Q: The target is the bacterial toxin YafO: MIRVFTSKLLVEALTPEERQALIADFKQYKAGILPAAFGKDVPYDHAFNLDVIKQEQVRHIHLAESSVGFPVLLTQMKRTSDTHLAYCRGFRNDNCYLLMAILQPNAHQLARSNQVMYQLGVMAQLFRQKF

The starting minibinder is: NYEKELKELLEKMRKILEKFYSAFFEEDGGGSSSDDSSEVSDDDKKELKELYEQLKALAKKHGDTSPEIKLIAIFAKAGLGL

Predicted starting complex, target first:
């Protein structure tokens, strides 16, 4: 059974309805059903990424920027956007996930900010120490 | 020098925020009391609030409306429980 946690950052960024929809989509996604809102899902593993981001295996999912989602004919790897959901998986409990933040606008540029990414890395580290 | 002042301020915020992150997680089922704020003193909350106000003031003085600064301010706001 998939257990999904949200950070207070995500709560500040979303209405309750948006948060519930995101959580439901994420649970479906990890159960093997690709939601229309979800696209490319890759780790932060570039040379410029901080060691803590890589060590804690922080990943991001590209989110559709329209209410109708990504075109159904696009494969997941081709579903790209500049709005990214940063998340991580538990360390001891591989059914636990933390949804940390939505990076927008210009998510690719935000991911180059060591100030932003350090905070996400430490948050992931603490989550993964508990789970 | 704005860049230097901002960097020093953000470093202080980074260090103080680490004390708050253990209380940041909520399971989707709601009503969870995963709030373990016993590590966070009133002095720590006061320091975070002061740094948050300093960040807003510094950014306003220099006209900084970047998404980076706005996102970091949200980190502090979430830590304060606002």
């Amino acid at each position: 059974m998939i257990r999904v946690f949200t950070s207070k950052l995500l709560v500040e960024a979303l209405t309750p309805e948006e948060r519930q929809a995101l959580i439901a989509d994420f649970k479906q996604y990890k159960a093997g059903i690709l939601p229309a809102a979800f696209g490319k899902d890759v780790p932060y593993d570039h040379a410029f990424n901080l060691d803590v981001i890589k060590q804690e295996q922080v990943r991001h999912i590209h989110l559709a920027e329209s209410s109708v989602g990504f075109p159904v004919l696009l494969t997941q790897m081709k579903r790209t956007s500049d709005t990214h959901l940063a998340y991580c998986r538990g360390f001891r409990n591989d059914n636990c996930y933390l949804l940390m933040a939505i990076l927008q606008p210009n998510a690719h540029q935000l991911a180059r900010s060591n100030q932003v990414m350090y905070q996400l890395g430490v948050m992931a580290q603490l989550f993964r120490q508990k789970f | 020098n704005y860049e230097k002042e901002l960097k020093e301020l953000l470093e202080k915020m980074r260090k103080i925020l680490e004390k708050f992150y253990s209380a940041f997680f909520e399971e989707d089922g709601g009503g969870s009391s995963s709030d373990d704020s016993s590590e966070v003193s009133d002095d720590d909350k006061k320091e975070l609030k002061e740094l948050y106000e300093q960040l807003k003031a510094l950014a306003k003085k220099h006209g900084d409306t970047s998404p980076e600064i706005k996102l970091i301010a949200i980190f502090a706001k979430a830590g304060l429980g606002l």

A: Every structure and outcome discussed here is a computed prediction rather than a measurement.

Q: How is binding affected by the binder mutations L10->A, E68->H, A78->S and L82->Q together?

A: Negatively, by prediction, so the starting design remains the baseline. Its helical residues L10, E68 and A78 meet target Q115, S113 and K8 respectively, while loop residue L82 grazes target E12. The candidate cannot be placed reliably, and no single mutation can be blamed.

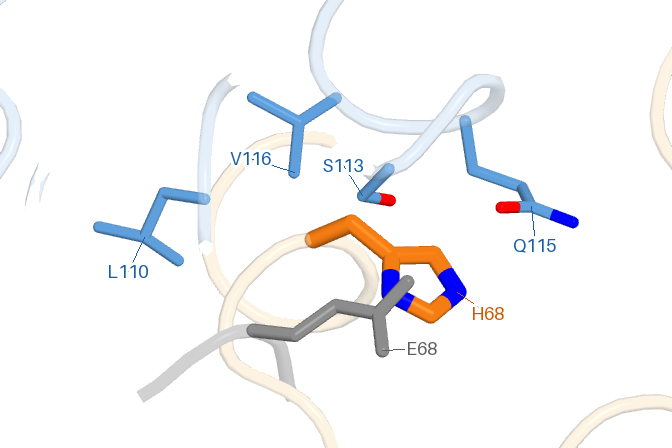
E68->H near target S113 and V116, with the old side chain gray, the new one orange and target residues blue. Dashes in these pictures mark polar contacts in a single prediction; the description keeps to bonds found in a majority of the models.

Q: Does R14->Q reduce the binder's hold?

A: No, the predicted hold becomes firmer, and this becomes the baseline. In the first helix, R14 hydrogen-bonds to target Y118 and rests against Y118 and Q119. Glutamine keeps only the packing against Y118. A shorter, neutral side chain may suit the site, though the contacts don't explain the gain.

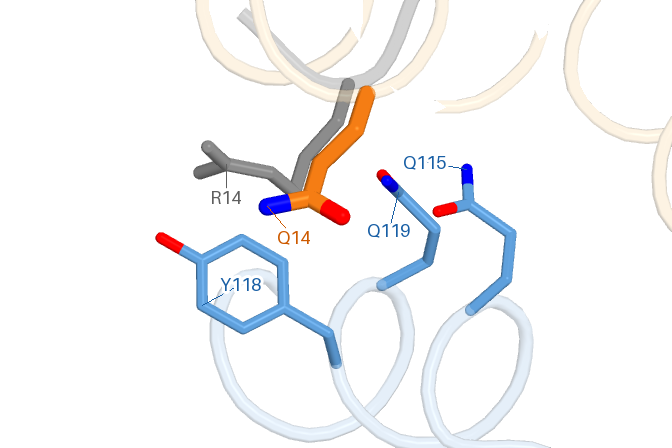
R14->Q beside target Q115, Y118 and Q119.

Q: What follows from Y21->R, F24->S, F25->I and E26->D?

A: Decline, predicted to be steep, with no dependable pose. Where the first helix leads into the strand, binder Y21, F24 and F25 cover a hydrophobic target patch including V122, M123 and F127. Removing those rings plausibly costs packing, although E26->D may contribute.

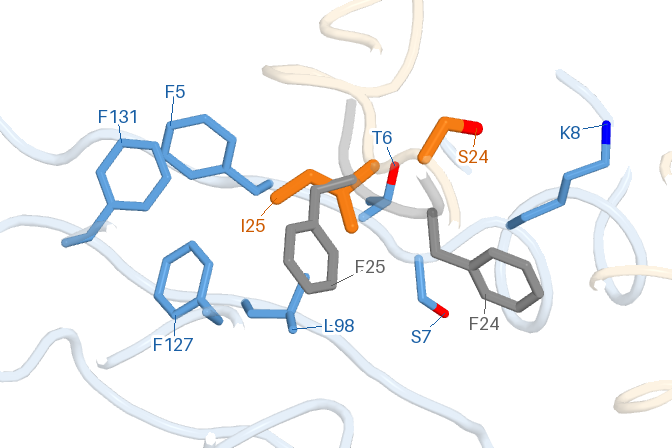
F25->I and F24->S near target K8, L98 and F127.

Q: What does E26->Y do to recognition of the target?

A: Predicted recognition suffers. This strand position keeps its backbone pairing with target T6, and the ring adds contact with target K8 and V11. Binder D28 loses a backbone hydrogen bond to target Q20, but that need not be the cause.

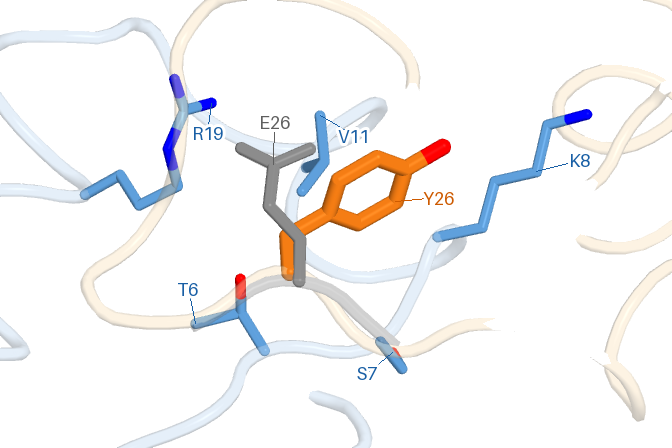
E26->Y beside target T6, K8 and V11.

Q: How is binding affected by E18->Y, F25->W, E27->P and F75->L?

A: Very negatively, in the model. In the helices, position 18 loses its hydrogen bond to target Y118, and 75 loses target L120. In the strand, tryptophan gives up target M123 and L126, while proline removes the salt bridge to target R3. Their shares cannot be separated.

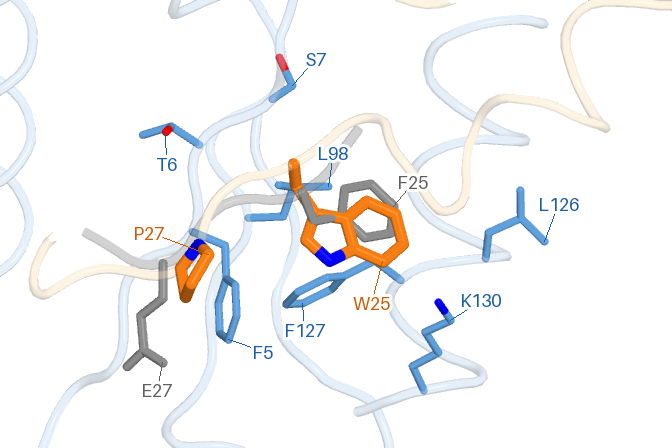
F25->W and E27->P near target F5, L98 and F127.

Q: Does E18->D alone reduce the hold?

A: Yes, the predicted hold falls sharply, leaving no reliable pose. From the first helix, E18 hydrogen-bonds to target Y118 and lies against Y118 and V122. Aspartate keeps the charge but is a carbon shorter, suggesting that reach matters.

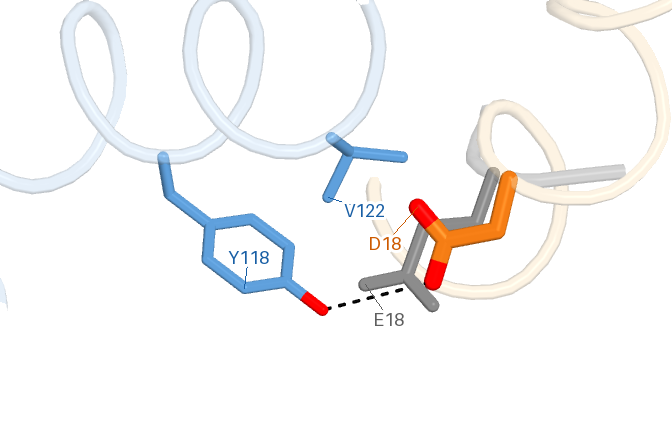
E18->D beside target Y118 and V122.

Q: Give the binding consequence of G29->F.

A: None, or nearly none, is predicted. This loop position trades a backbone hydrogen bond to target R19 for packing against P16 and R19. Binder E26 and D28 lose hydrogen bonds to target T6 and Q20, perhaps offsetting the ring's contribution. The baseline stays.

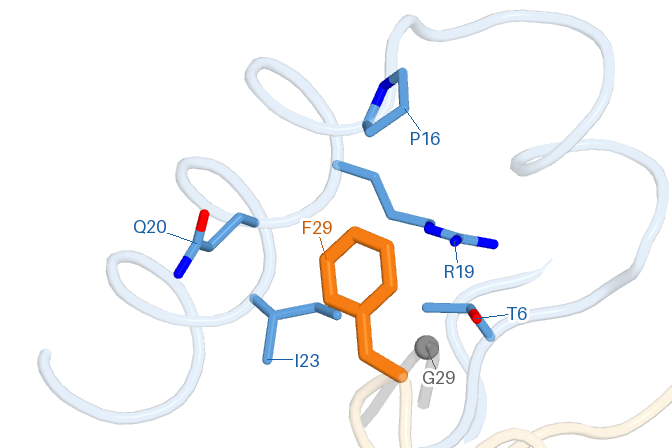
G29->F near target P16, R19 and Q20.

Q: What is the effect of D28->E on recognition?

A: Modelled recognition looks essentially the same, so D28 stays. Either acid in this loop pairs with the backbone of target V4 and forms a salt bridge with K27. The longer glutamate adds packing against target V4 and I23, while binder I72 loses contact with target V116.

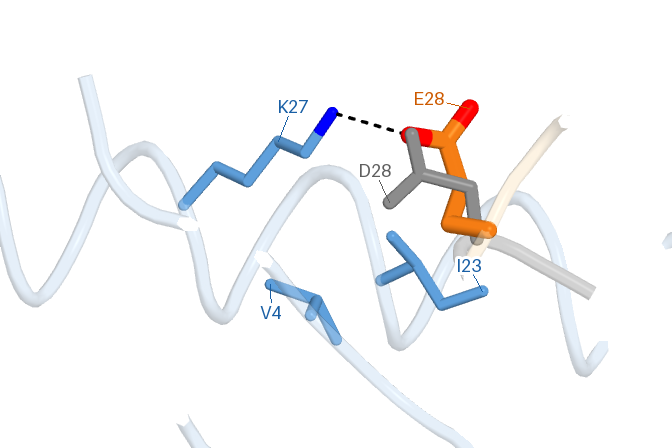
D28->E beside target V4, I23 and K27.

Q: How does I72->V affect binding?

A: Very negatively, by prediction. In the third helix, isoleucine reaches target V116, whereas the smaller valine makes no lasting contact. Binder S22 and F24 also lose contacts with target K130 and M123. Since D28->E loses the V116 contact harmlessly, the wider disturbance may matter more.

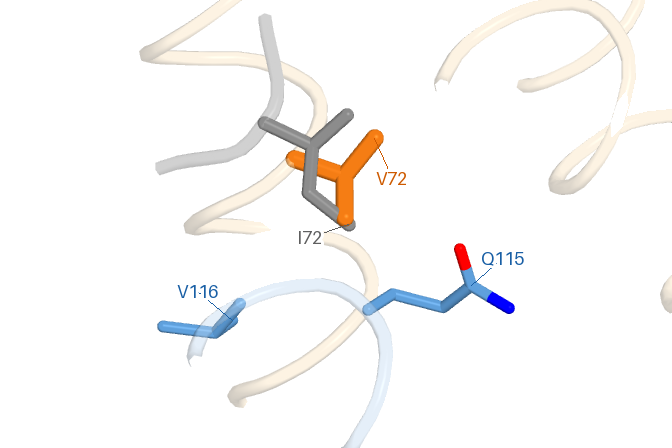
I72->V near target Q115 and V116.

Q: Does L17->A loosen the hold?

A: Yes, the computed hold is greatly reduced. L17, in the first helix, only brushes target Q119. With alanine, binder E18 and Y21 lose packing against target Y118, Q119 and V122, although binder Q14 gains a hydrogen bond to target Q115. Leucine probably braces its neighbours.

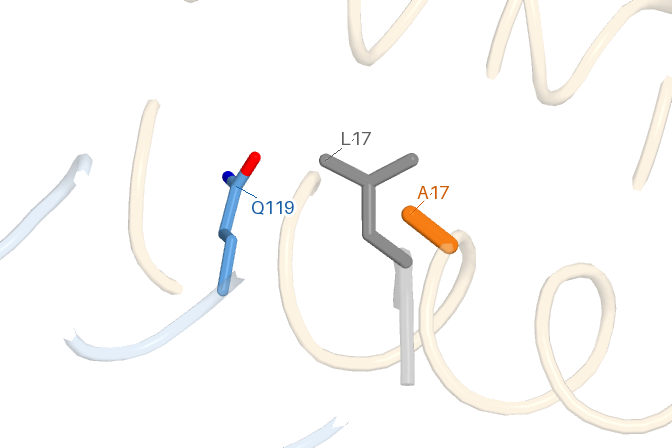
L17->A beside target Q119.

Q: Sum up L10->V, E26->R, E27->K and E68->Y.

A: Decline, a large predicted one, with no trustworthy pose. The strand's acids turn positive, and lysine would be expected to repel target R3, the salt-bridge partner of binder E27. The helical mutations facing target Q115 and S113 may also contribute.

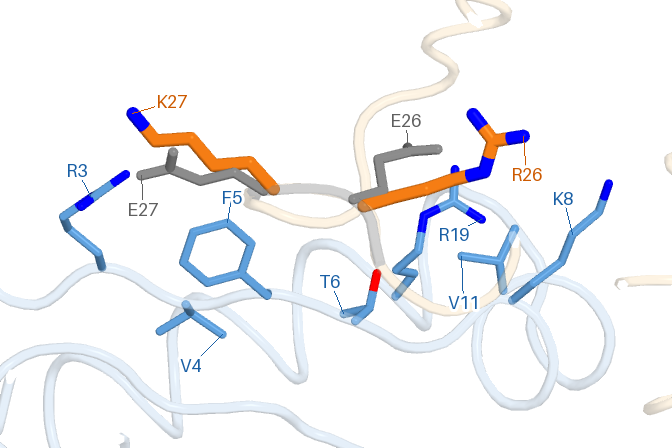
E26->R and E27->K near target R3, F5 and T6.

Q: What happens to recognition with Q14->D, S22->Y, F25->V and A78->Y?

A: Predicted recognition suffers badly, and the binder shifts. Valine in the strand leaves the hydrophobic patch and pairs with the backbone of target T6, while binder F24 takes over target L98 and F127. Binder E18 loses target Y118. The strand seems to slip, though no mutation is isolated as the cause.

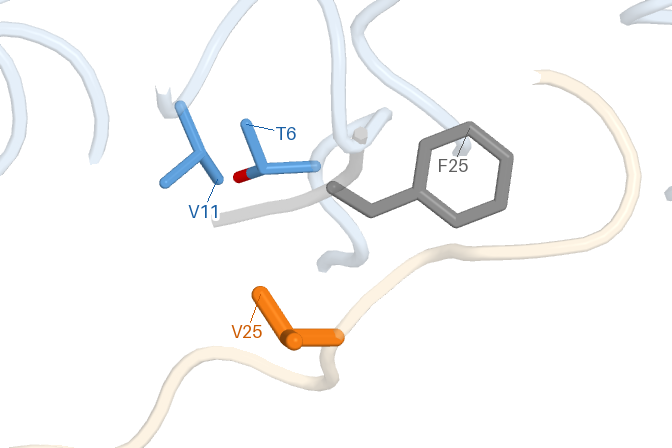
F25->V near target T6 and V11, with the old binder overlaid on the new pose.

Q: How is binding affected by A78->I?

A: Very negatively, the model suggests, and placement becomes uncertain. This third-helix alanine sits against target K8, where a bulky, branched side chain may lack room.

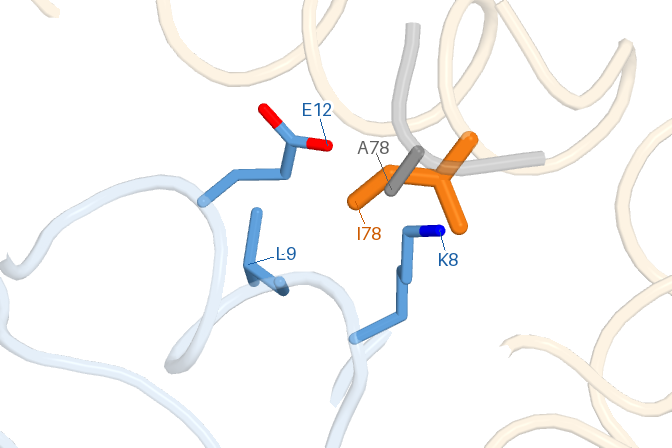
A78->I beside target K8, L9 and E12.

Q: Does P67->I reduce the hold?

A: Yes, the predicted hold is much weaker, with no settled pose. Early in the third helix, proline nestles against target P105 and L110. Isoleucine is also nonpolar, so proline's compact shape or rigid backbone is probably what counts.

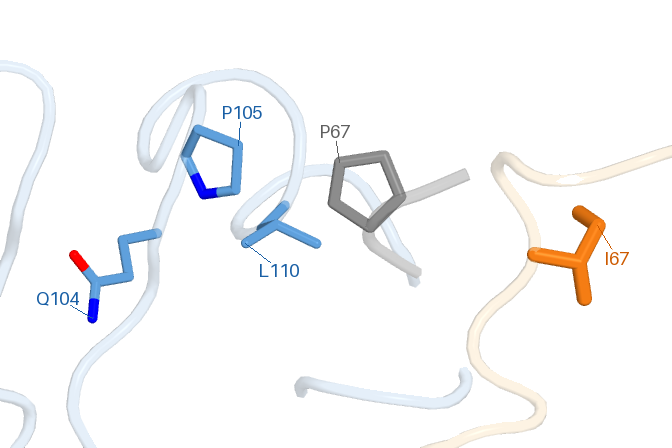
P67->I near target P105 and L110, with the candidate overlaid on the earlier pose.

Q: A verdict on S22->W, A23->Y, I72->F and A78->S?

A: Decline, computed to be severe, with no reliable placement. In the baseline, loop residues S22 and A23 lie by target K130 and K8, and helical I72 and A78 meet target V116 and K8. Every replacement is larger, so crowding is plausible.

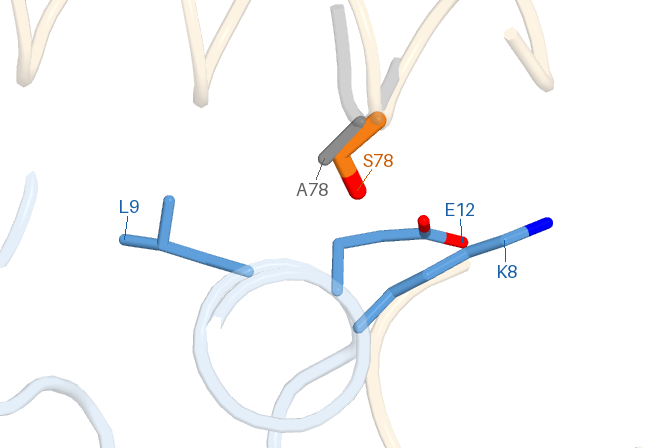
A78->S near target K8, L9 and E12.

Q: How does recognition respond to Y21->L, D28->Y, E68->N and I72->S?

A: It suffers greatly in the prediction, and no convincing pose emerges. Leucine cannot reproduce tyrosine's side-chain hydrogen bonding beside target Q119, position 28 loses the charge that pairs with target K27, and serine offers target V116 little nonpolar surface. Any of the mutations could matter.

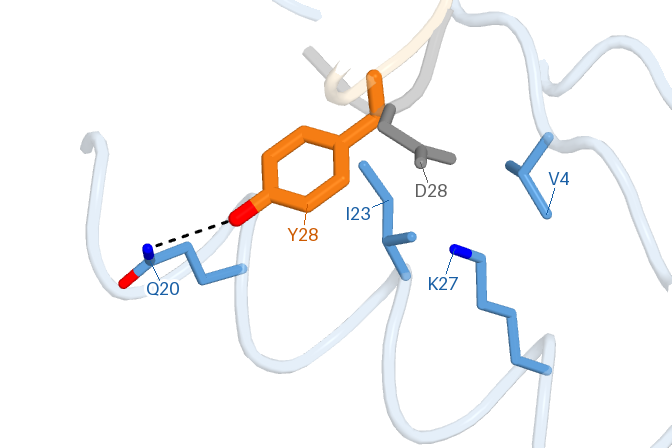
D28->Y beside target V4, Q20 and K27.

Q: How is binding affected by L10->K?

A: Negatively, by prediction. Lysine still leans on target Q115 from the first helix, but binder Y21 loses its hydrogen bond to target Q119, and binder I72 leaves target V116. Replacing leucine with a charged residue may alter how the helices sit.

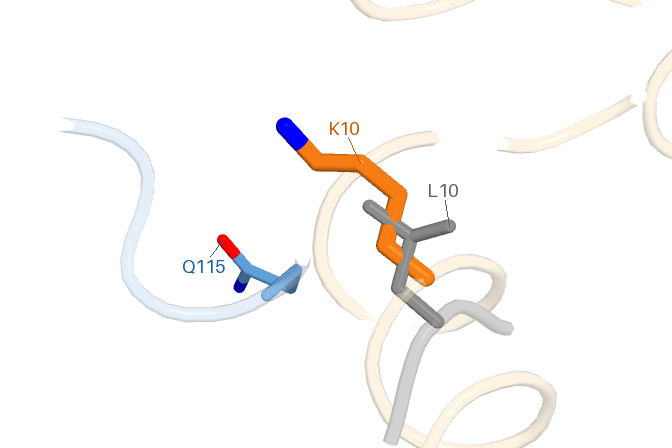
L10->K beside target Q115.

Q: Does L71->M weaken the hold?

A: No, the predicted hold becomes firmer, and M71 joins Q14 in the baseline. This third-helix position keeps target V116 and now reaches L103, while binder A78 gains contact with target L9. Methionine's longer, flexible chain seems to fit this nonpolar surface better.

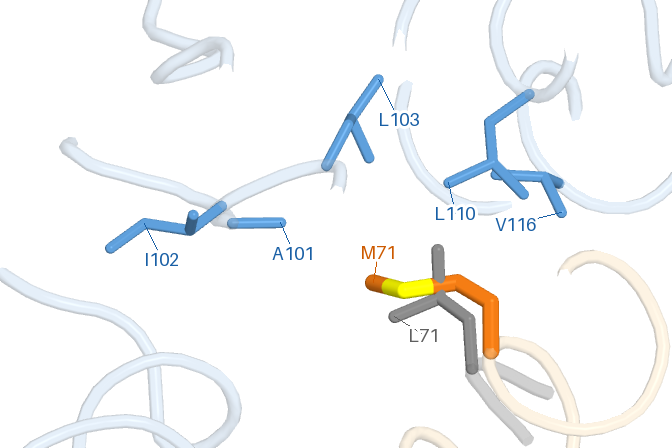
L71->M near target L103, L110 and V116.

Q: What comes of F25->Y, E26->Y, I74->L and F75->M?

A: Improvement, as predicted, and all are carried forward. In the strand, Y25 keeps target L98 and F127, exchanges M123 and L126 for F5 and F131, and hydrogen-bonds to K130. Binder Y26 retains its pairing with target T6 and adds K8 and V11.

In the third helix, L74 extends from target E12 to L9 and A13, while binder M75 keeps target L9 and Q119 and swaps L120 for M123. Broader packing may explain the gain, but no mutation earns individual credit. E26->Y alone fares worse on an earlier baseline, so it may depend on context or simply be carried along.

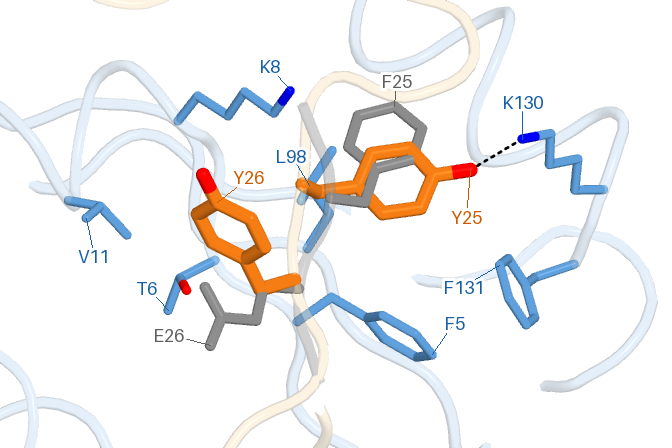
F25->Y and E26->Y near target F5, K8, V11, K130 and F131.

Q: Which design is best overall?

A: This latest baseline, predicted to bind far better than the start. It carries R14->Q, F25->Y, E26->Y, L71->M, I74->L and F75->M.

Its sequence is: NYEKELKELLEKMQKILEKFYSAFYYEDGGGSSSDDSSEVSDDDKKELKELYEQLKALAKKHGDTSPEIKMIALMAKAGLGL

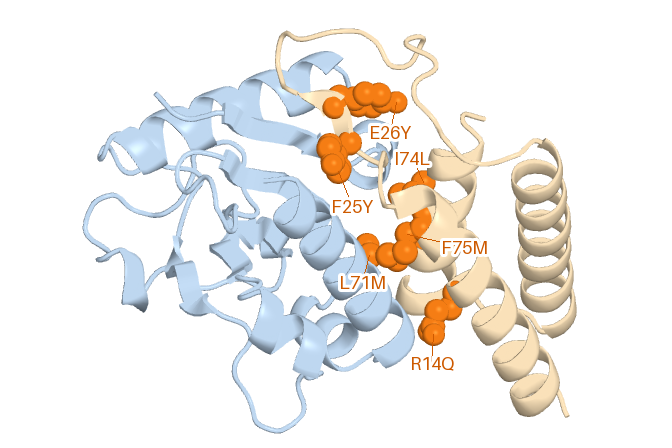
The final complex, with the target pale blue, the binder pale orange and side chains that differ from the start as orange spheres.

Q: What does this target want from a binder?

A: The predictions favor a strand and flanking loops paired with the backbone of target V4, T6 and K8, with acids at binder 27 and 28 facing target R3 and K27. They favor aromatic rings at binder 21, 24 and 25 over the hydrophobic patch around target M123 and F127.

In the binder's first helix, they prefer leucines at 10 and 17, glutamine over arginine at 14, and a glutamate at 18 long enough to reach target Y118. In the third, they favor P67, M71 and I72 against target L110, L103 and V116, with nonpolar residues at binder 74 and 75 by target L9 and a small alanine at 78.

They argue against shortening binder L17, E18 or I72, placing isoleucine at 67 or 78 and, less certainly because those mutations come in groups, stripping the aromatic rings or reversing the strand's charges.